# Changing an antibody Fv against the KH domain of Era

The target is the KH type-2 domain of the GTPase Era from Lactobacillus delbrueckii subsp. bulgaricus.

Target sequence: IREQILRLTDQEVPHSTAVWVDQMNQRINGKLQIDATIFVEKDGQKRIIIGQRGSMIKQIGMRSRKEIENLLGEKVNLKLWVKVRR

Starting binder, numbered sequentially along each chain: VH: QVQLQQSGAELMKPGASVKISCKATGYSFDDYYIEWVKQRPGHGLEWIGEIYPGFGITNYNEKFKGKATFTADTSSNTAYMQLSSLTSEDSAVYYCARGNLRDFNPIDYWGQGTSVTVSS VL: DIKMTQSPSSMYASLGERVTITCKASQDIGENLSWFQQKPGKSPKTLIYRADNLQDGVPSRFSGSGSGQDYSLTISSLEYEDMGIYYCLQDNVGPYTFGSGTKLEIK

Folding the sequences together gives this model.
Amino acid sequence: IREQILRLTDQEVPHSTAVWVDQMNQRINGKLQIDATIFVEKDGQKRIIIGQRGSMIKQIGMRSRKEIENLLGEKVNLKLWVKVRR
Amino acid sequence: QVQLQQSGAELMKPGASVKISCKATGYSFDDYYIEWVKQRPGHGLEWIGEIYPGFGITNYNEKFKGKATFTADTSSNTAYMQLSSLTSEDSAVYYCARGNLRDFNPIDYWGQGTSVTVSS
Amino acid sequence: DIKMTQSPSSMYASLGERVTITCKASQDIGENLSWFQQKPGKSPKTLIYRADNLQDGVPSRFSGSGSGQDYSLTISSLEYEDMGIYYCLQDNVGPYTFGSGTKLEIK
């Protein structure tokens, strides 16, 4: 998850992004539930990650979910939050 | 507990403008998209566009550019859609709905709908 | 614009029957597909998002599947309250586009 997020954000917000996995719980409908938070330092960085129609964070989520599913061999449901942290 | 309460039905004359409101309660208004959807009898559902109230980011379906304008008032947790230059083709039920970016769910809750009727 | 083709346009089914409704996208939509139910005189209700995730409060007899261009909604055992019109929606590429709907009636 963290590696994929950093790869996609390096072009836009490389120095201010941190990621925490908030929860990793047992499945709903056979899926592993993962909640994670992307921390940025400023509102401008959050605006970039959200982008038009949430395009950057959506791309991060889809790629991360697929990579985690490949690693674990099971379906994953991923929730992503973006918060400003000083 | 998430609720989207829309303004009441409108009877309008051709050429007029109408502004539909959508008051959000039960969640953090600034952090979710508001989607706007048109439904005409026999024509199904059409996505008009969306607004992200926290940053004022708007995305319009090209078909509705010039027809629809989105605004939001974060102090009252209310989104608005203005429809201009009304014609009979604008007679429809209009929905606001919440886009949940965190779950990657484009629409998780719907308003009750606002009927707009444009008389000939 | 991505065209969403629903099949069938209408159908009849018996109580307790397994019902499947399909939705085909004109291109790969990466599982960015939702299903909605609309009963007469009501606003639509979200059933499924991202192809196979059940919305909270939706009965477990509803399920979604599919990938690429081909998606389906399944009702494992039809109940009377399931009558209505079902719509799919793609949100992979703007403008977001709905299917034309499937009317489900009970014999």

All structures and binding outcomes here are computed predictions, not measurements.

## VH F to H at position 55

Problem: In the starting design, the first reference, VH F55 lies against target K46, R47 and I50. Is histidine here worth synthesizing for tighter binding?

Solution: No, it is predicted to bind worse. Histidine keeps a backbone hydrogen bond to target R47 but leaves I50. This site probably prefers a more hydrophobic side chain.

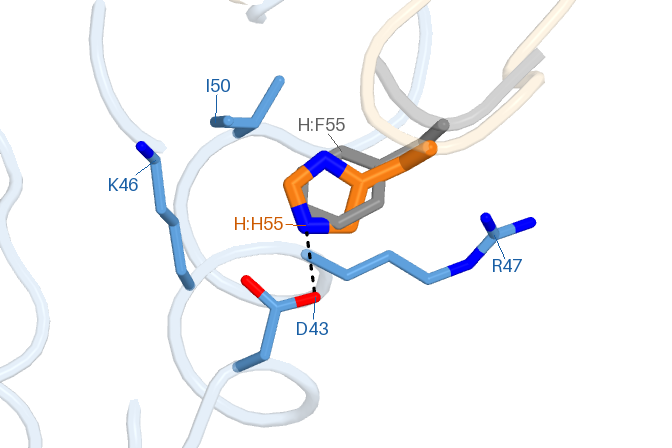
VH F (gray) to H (orange) at position 55, with target D43, K46, R47 and I50 (blue). In every panel, a dashed line is a polar contact in that particular model; a bond that most other predictions lack is treated as absent in the text.

## VH I to R at position 57

Problem: VH I57 rests on target R47. True or false: arginine here strengthens binding.

Solution: False; predicted binding gets much weaker. No reliable pose emerges, but a positive charge beside target R47 is plausibly repelled.

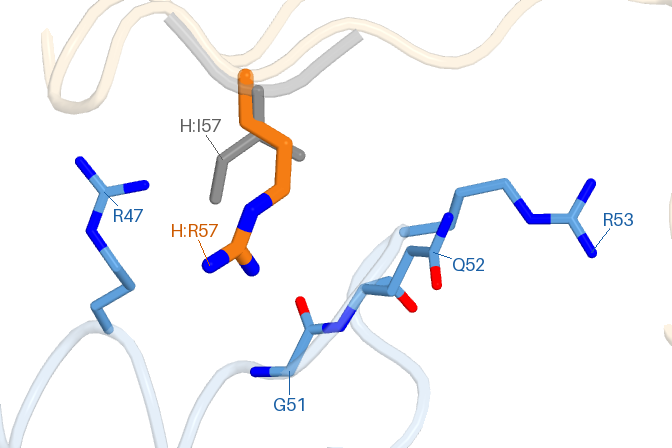
VH I to R at position 57, with target R47, G51, Q52 and R53.

## VH I to S at position 57 and D to N at 103; VL E to D at 31

Problem: VH I57 touches target R47, while VH D103 and VL E31 form salt bridges with target K79 and R65, respectively. Does this candidate enhance binding?

Solution: No, it reduces modelled binding, and the pose is uncertain. Shorter or uncharged side chains may weaken those contacts, but no single change can be blamed.

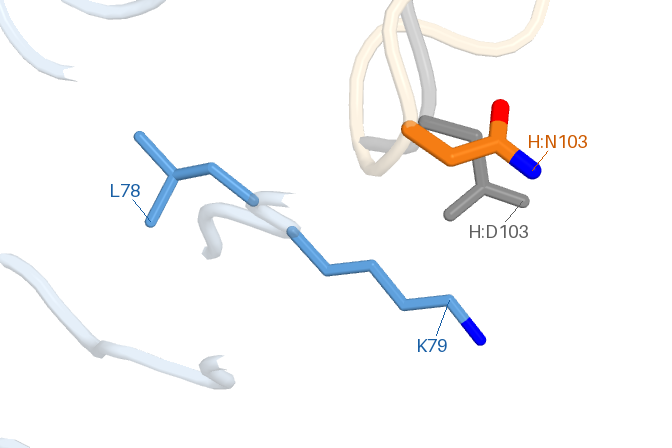
VH D to N at position 103, with target L78 and K79.

## VH Y to I at position 33; VL R to I at 50 and L to V at 54

Problem: VH Y33 hydrogen-bonds to the target backbone at G51 and G54, and VL R50 to target N77. VL L54 has no lasting contact. What is the effect on binding?

Solution: Negative, by prediction. Isoleucine side chains cannot make those hydrogen bonds, though there is no dependable pose to support that explanation.

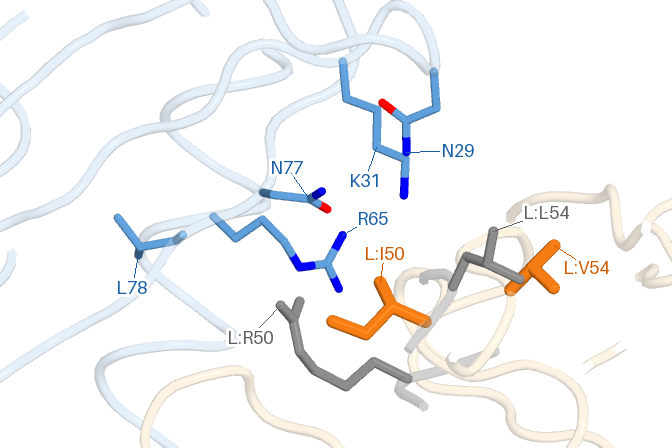
VL R to I at position 50 and L to V at 54, with target N29, K31, R65 and N77.

## VL R to G at position 50

Problem: VL R50 hydrogen-bonds to target N77 but sits near the like charge of target R65. Is the glycine candidate worth making?

Solution: No, it is expected to bind worse. Glycine makes no stable contact, so losing the hydrogen bond or loosening the loop may outweigh any relief from repulsion.

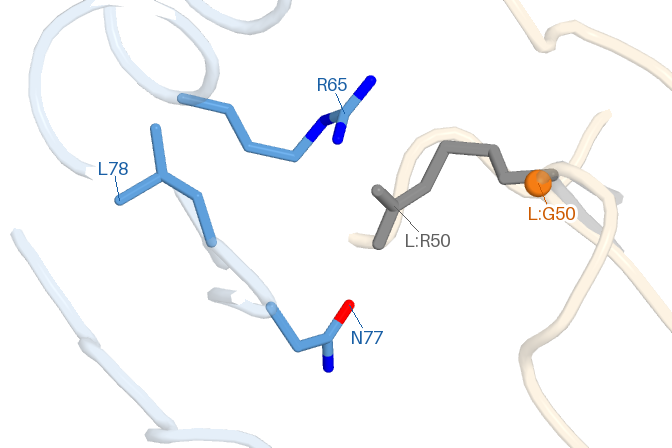
VL R to G at position 50, with target R65, N77 and L78.

## VL L to R at position 54

Problem: VL L54 has no consistent target partner. True or false: arginine here strengthens binding.

Solution: False; predicted binding is essentially unchanged, and the reference stays. Arginine only grazes target N29, probably too lightly to matter.

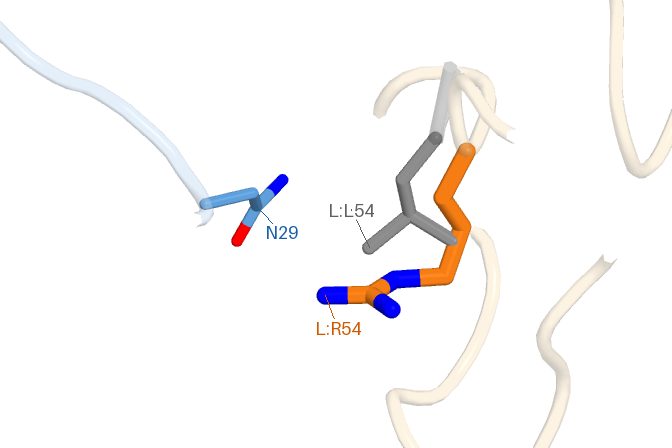
VL L to R at position 54, with target N29.

## VH Y to F at position 33 and N to Y at 59; VL D to Y at 52

Problem: VH Y33 hydrogen-bonds to the target backbone, VH N59 does so to target Q52, and VL D52 pairs with target K31. Does this candidate enhance binding?

Solution: No, computed binding falls, with no trustworthy pose. Removing the VH Y33 hydroxyl and the VL D52 charge may cost polar contacts, but the effects cannot be separated.

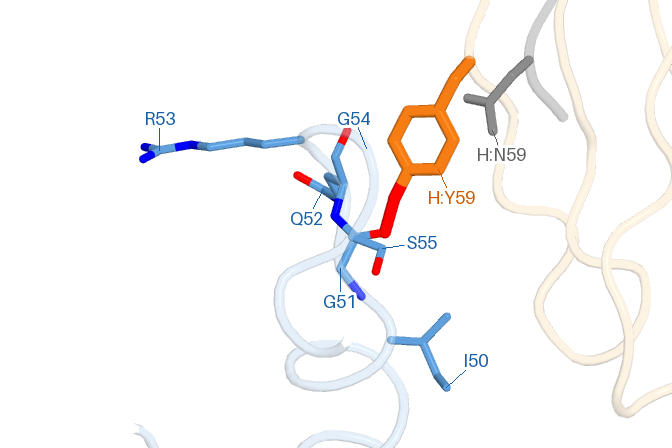
VH N to Y at position 59, with target I50 through S55.

## VH Y to F at position 32, F to L at 55 and R to P at 102

Problem: VH Y32 lacks a steady contact, and VH F55 covers target K46, R47 and I50. VH R102 touches target W81 and shares a backbone hydrogen bond with L80. What is the effect?

Solution: Positive, by prediction, and this candidate becomes the reference. In a shifted pose, VH F32 meets target W81, VH L55 covers target D43, K46 and R47, and VH P102 sits against target G54, I57 and K58. VH D103 switches its salt bridge from target K79 to R65. New packing, a stiffer loop and less positive charge facing a basic surface could all contribute.

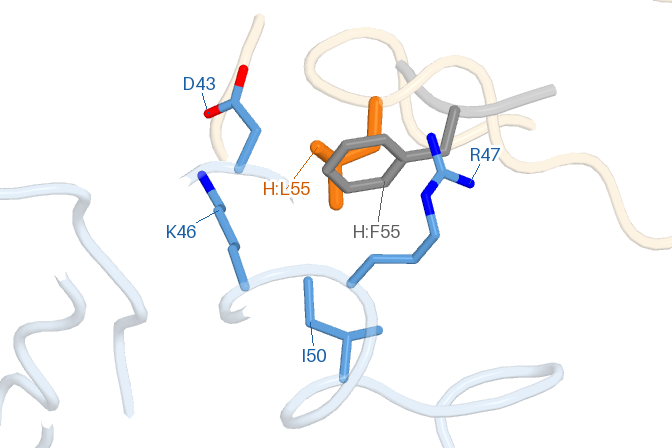
VH F to L at position 55, with target D43, K46, R47 and I50.

## VH D to Q at position 103 and F to M at 104; VL Y to V at 49

Problem: VH D103 pairs with target R65, VH F104 contacts target Q33 and K79, and VL Y49 brushes target R27, Q33 and N77. Is this candidate worth synthesizing?

Solution: No, it is predicted to bind far worse. VH Q103 only skims target I57 and K58, VH M104 lies on target G61, and VL V49 has no stable partner. The lost salt bridge and aromatic rings may share responsibility.

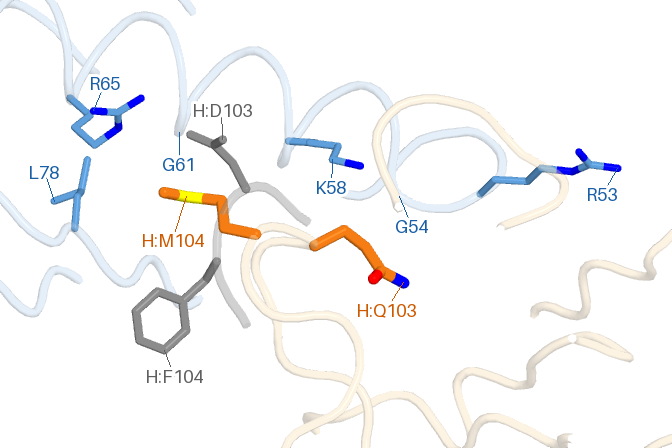
VH D to Q at position 103 and F to M at 104, with target K58, G61 and R65, the old binder overlaid on the new pose.

## VH F to L at position 104; VL N to W at 53 and D to L at 56

Problem: VH F104 contacts target Q33 and K79, VL N53 hydrogen-bonds to target N77, and VL D56 pairs with target R27. True or false: these changes strengthen binding.

Solution: False; modelled binding gets weaker. The pose moves, placing VH L104 on target K58, G61 and M62 and VL W53 on target R65. This packing apparently cannot offset the salt bridges lost by VL D56 and VH D103.

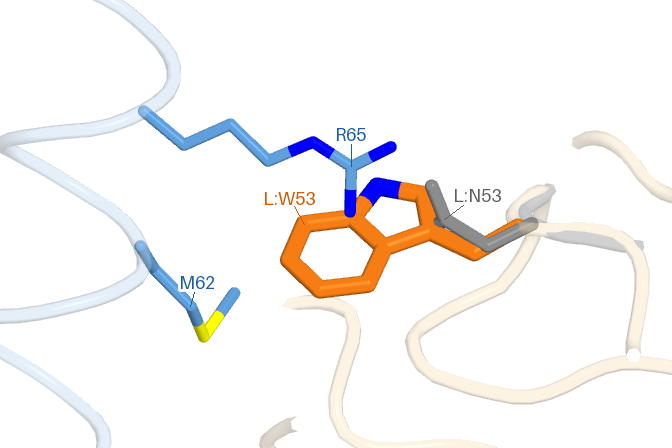
VL N to W at position 53, with target M62 and R65, the old binder overlaid on the new pose.

## VL Y to E at position 49

Problem: The framework residue VL Y49 lightly touches target R27, Q33 and N77. Does glutamate enhance binding?

Solution: No, it sharply reduces predicted binding. Glutamate finds no steady partner, VH D31 leaves target W81, and VH P102 leaves target K58. Valine here also belongs to a much weaker candidate, so the tyrosine may support the binding loops.

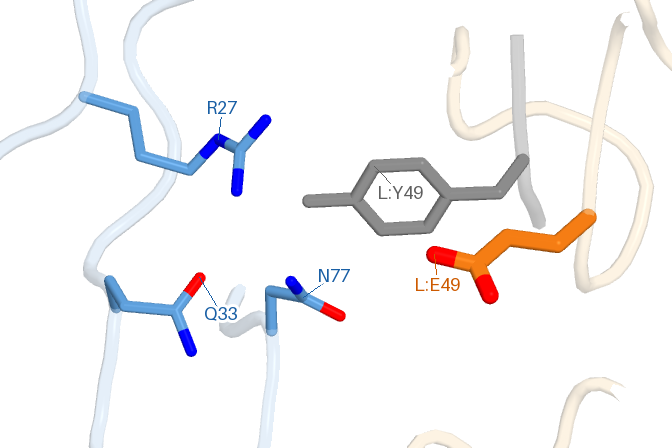
VL Y to E at position 49, with target R27, Q33 and N77.

## VH N to Y at position 100; VL R to Q at 50 and D to Y at 52

Problem: VH N100 hydrogen-bonds to target K79, VL R50 lies against target R65, and VL D52 pairs with target K31. What is the effect on binding?

Solution: Strongly negative, by prediction. The pose shifts and VH Y100 reaches target W81, while VL Q50 and Y52 merely graze target R65 and K75, respectively. The lost hydrogen bond and salt bridge are plausible causes.

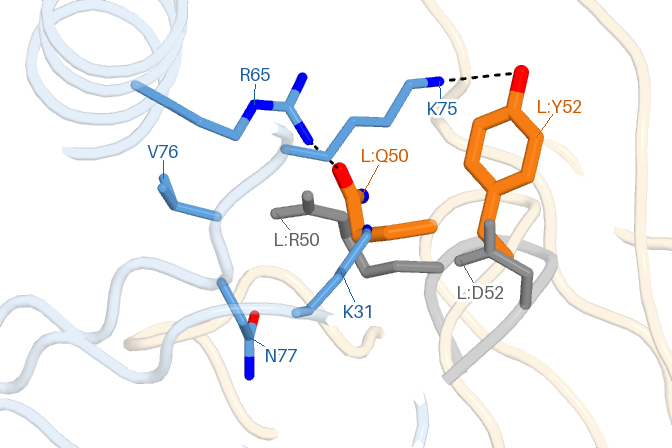
VL R to Q at position 50 and D to Y at 52, with target K31, R65, K75 and N77.

## VH N to I at position 59, N to S at 100 and P to L at 102

Problem: VH N59 touches target R53, VH N100 bonds to target K79, and VH P102 rests on target G54, I57 and K58. Is this candidate worth making?

Solution: No, much weaker binding is expected. In an altered pose, VH I59 touches target Q52 and R53, VH S100 loses contact, and VH L102 moves to target L80 and W81. VH D31 and F32 both leave that tryptophan, which may contribute.

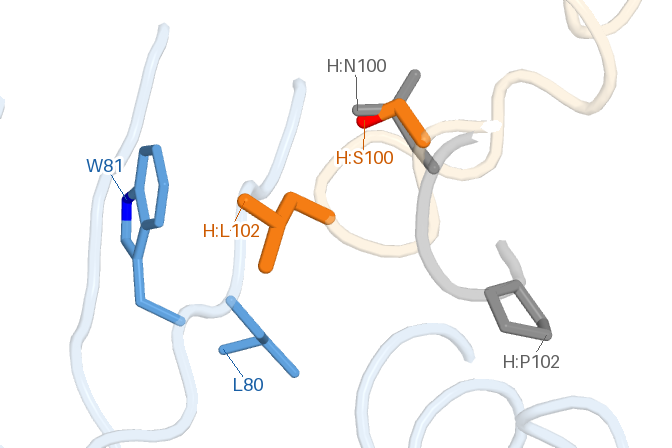
VH P to L at position 102 and N to S at 100, with target L80 and W81, the old binder overlaid on the new pose.

## VH I to L at position 57

Problem: VH I57 leans on target R47. True or false: leucine strengthens binding.

Solution: False; computed binding is about the same, so the reference keeps isoleucine. Leucine preserves the contact, suggesting that this site suits aliphatic side chains better than arginine or serine.

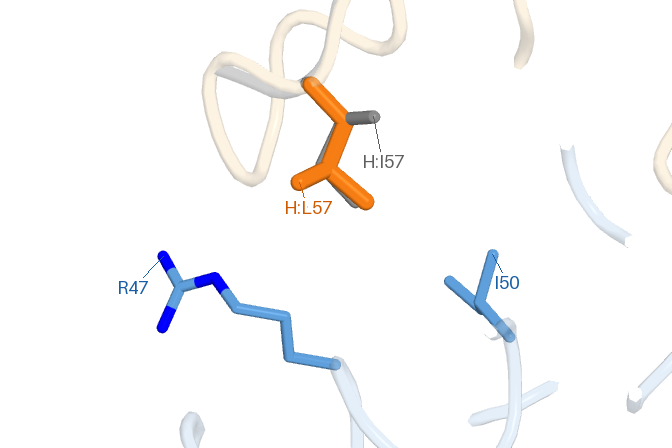
VH I to L at position 57, with target R47 and I50.

## VH D to E at position 31 and D to N at 103; VL N to W at 32

Problem: VH D31 pairs with target K46 and K83. VH D103 pairs with target R65 and touches K58 and M62, while VL N32 scarcely reaches target K58. Does this candidate enhance binding?

Solution: Yes, it enhances predicted binding and becomes the reference. The pose shifts: VL W32 covers target K58 and M62, VH E31 keeps the bridge to target K46, and VH N103 touches target K79. VH P102 gains a backbone hydrogen bond with target L80. That bond and the added packing may outweigh the lost salt bridges, though no change is tested alone.

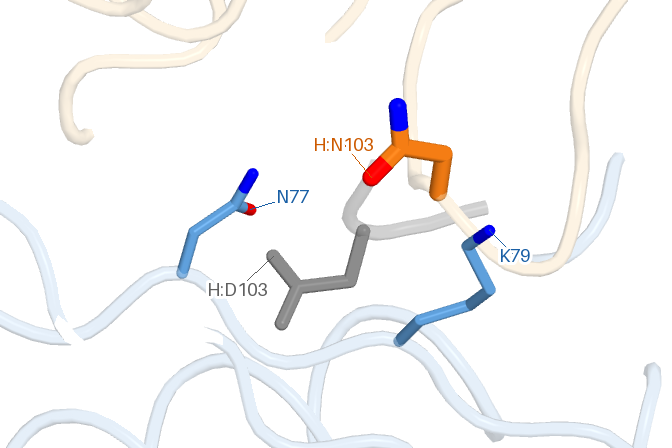
VH D to N at position 103, with target N77 and K79, the old binder overlaid on the new pose.

## VH I to M at position 107

Problem: VH I107, in CDR-H3, has no lasting target contact. What is methionine's effect?

Solution: Positive, by prediction, and the change joins the reference. Methionine has no steady partner either, so the contacts do not explain the gain.

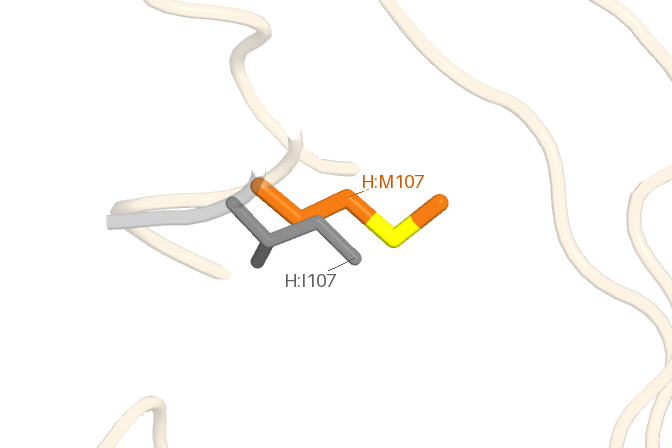
VH I to M at position 107, with no target residue close enough to draw.

## VH L to F at position 55 and L to V at 101; VL D to S at 91

Problem: VH L55 covers target D43, K46 and R47, VH L101 covers target I50, G54, I57 and K58, and VL D91 pairs with target K58. Is this candidate worth synthesizing?

Solution: No, it is predicted to bind far worse. VH F55 keeps the same partners, but VH V101 reaches only target I57, and VL S91 retains just a backbone hydrogen bond to target K58. Reduced packing and the missing salt bridge are likely contributors.

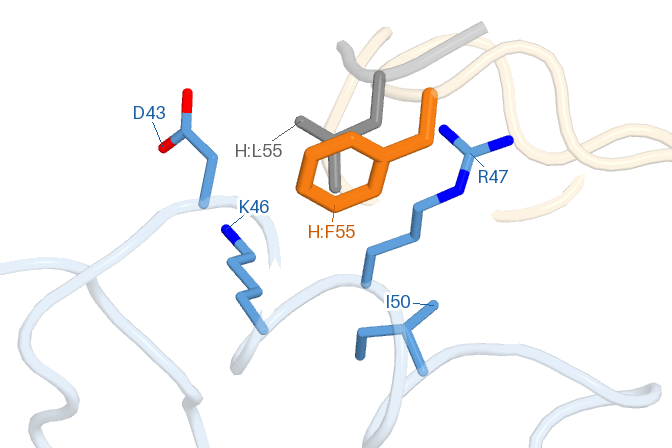
VH L to F at position 55, with target D43, K46, R47 and I50.

## The resulting design

The best design is predicted to bind far better than the start. In VH it carries D to E at position 31, Y to F at 32, F to L at 55, R to P at 102, D to N at 103 and I to M at 107. In VL it carries N to W at position 32.

Final sequence: VH: QVQLQQSGAELMKPGASVKISCKATGYSFDEFYIEWVKQRPGHGLEWIGEIYPGLGITNYNEKFKGKATFTADTSSNTAYMQLSSLTSEDSAVYYCARGNLPNFNPMDYWGQGTSVTVSS VL: DIKMTQSPSSMYASLGERVTITCKASQDIGEWLSWFQQKPGKSPKTLIYRADNLQDGVPSRFSGSGSGQDYSLTISSLEYEDMGIYYCLQDNVGPYTFGSGTKLEIK

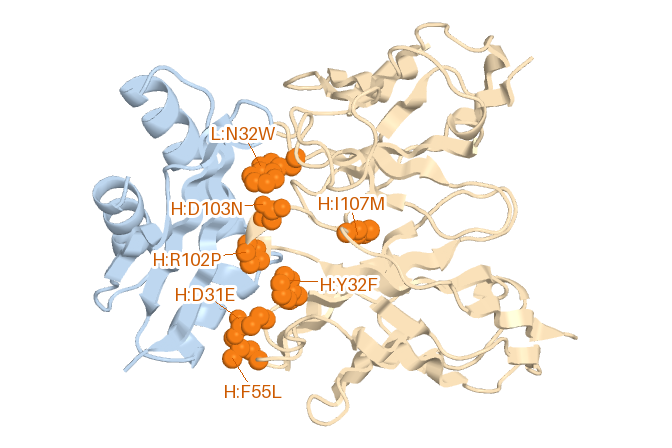
The final complex, with the target pale blue, the binder pale orange and changed side chains as orange spheres.

## What does this target want from a binder?

The predictions favor hydrophobic packing on the target's helices: leucine at VH 55 and isoleucine or leucine at VH 57 near target R47, with VH L101, VH F104 and VL W32 around target K58. On the target's strand, VH F32 and P102 meet W81, and the proline backbone bonds to L80.

They also favor acids facing the target's basic residues: VH E31 opposite K46, VL E31 opposite R65, VL D52 opposite K31 and VL D91 opposite K58. VH Y33, VH N59 and VL R50 add hydrogen bonds. Many of these preferences rest on grouped changes, whereas VH M107 and VL Y49 are supported by single changes despite little target contact.

The predictions argue against histidine at VH 55, arginine at VH 57, glutamate at VL 49 and glycine at VL 50. Less certainly, they discourage shrinking VH L101 or removing the acids at VL 52 and 91.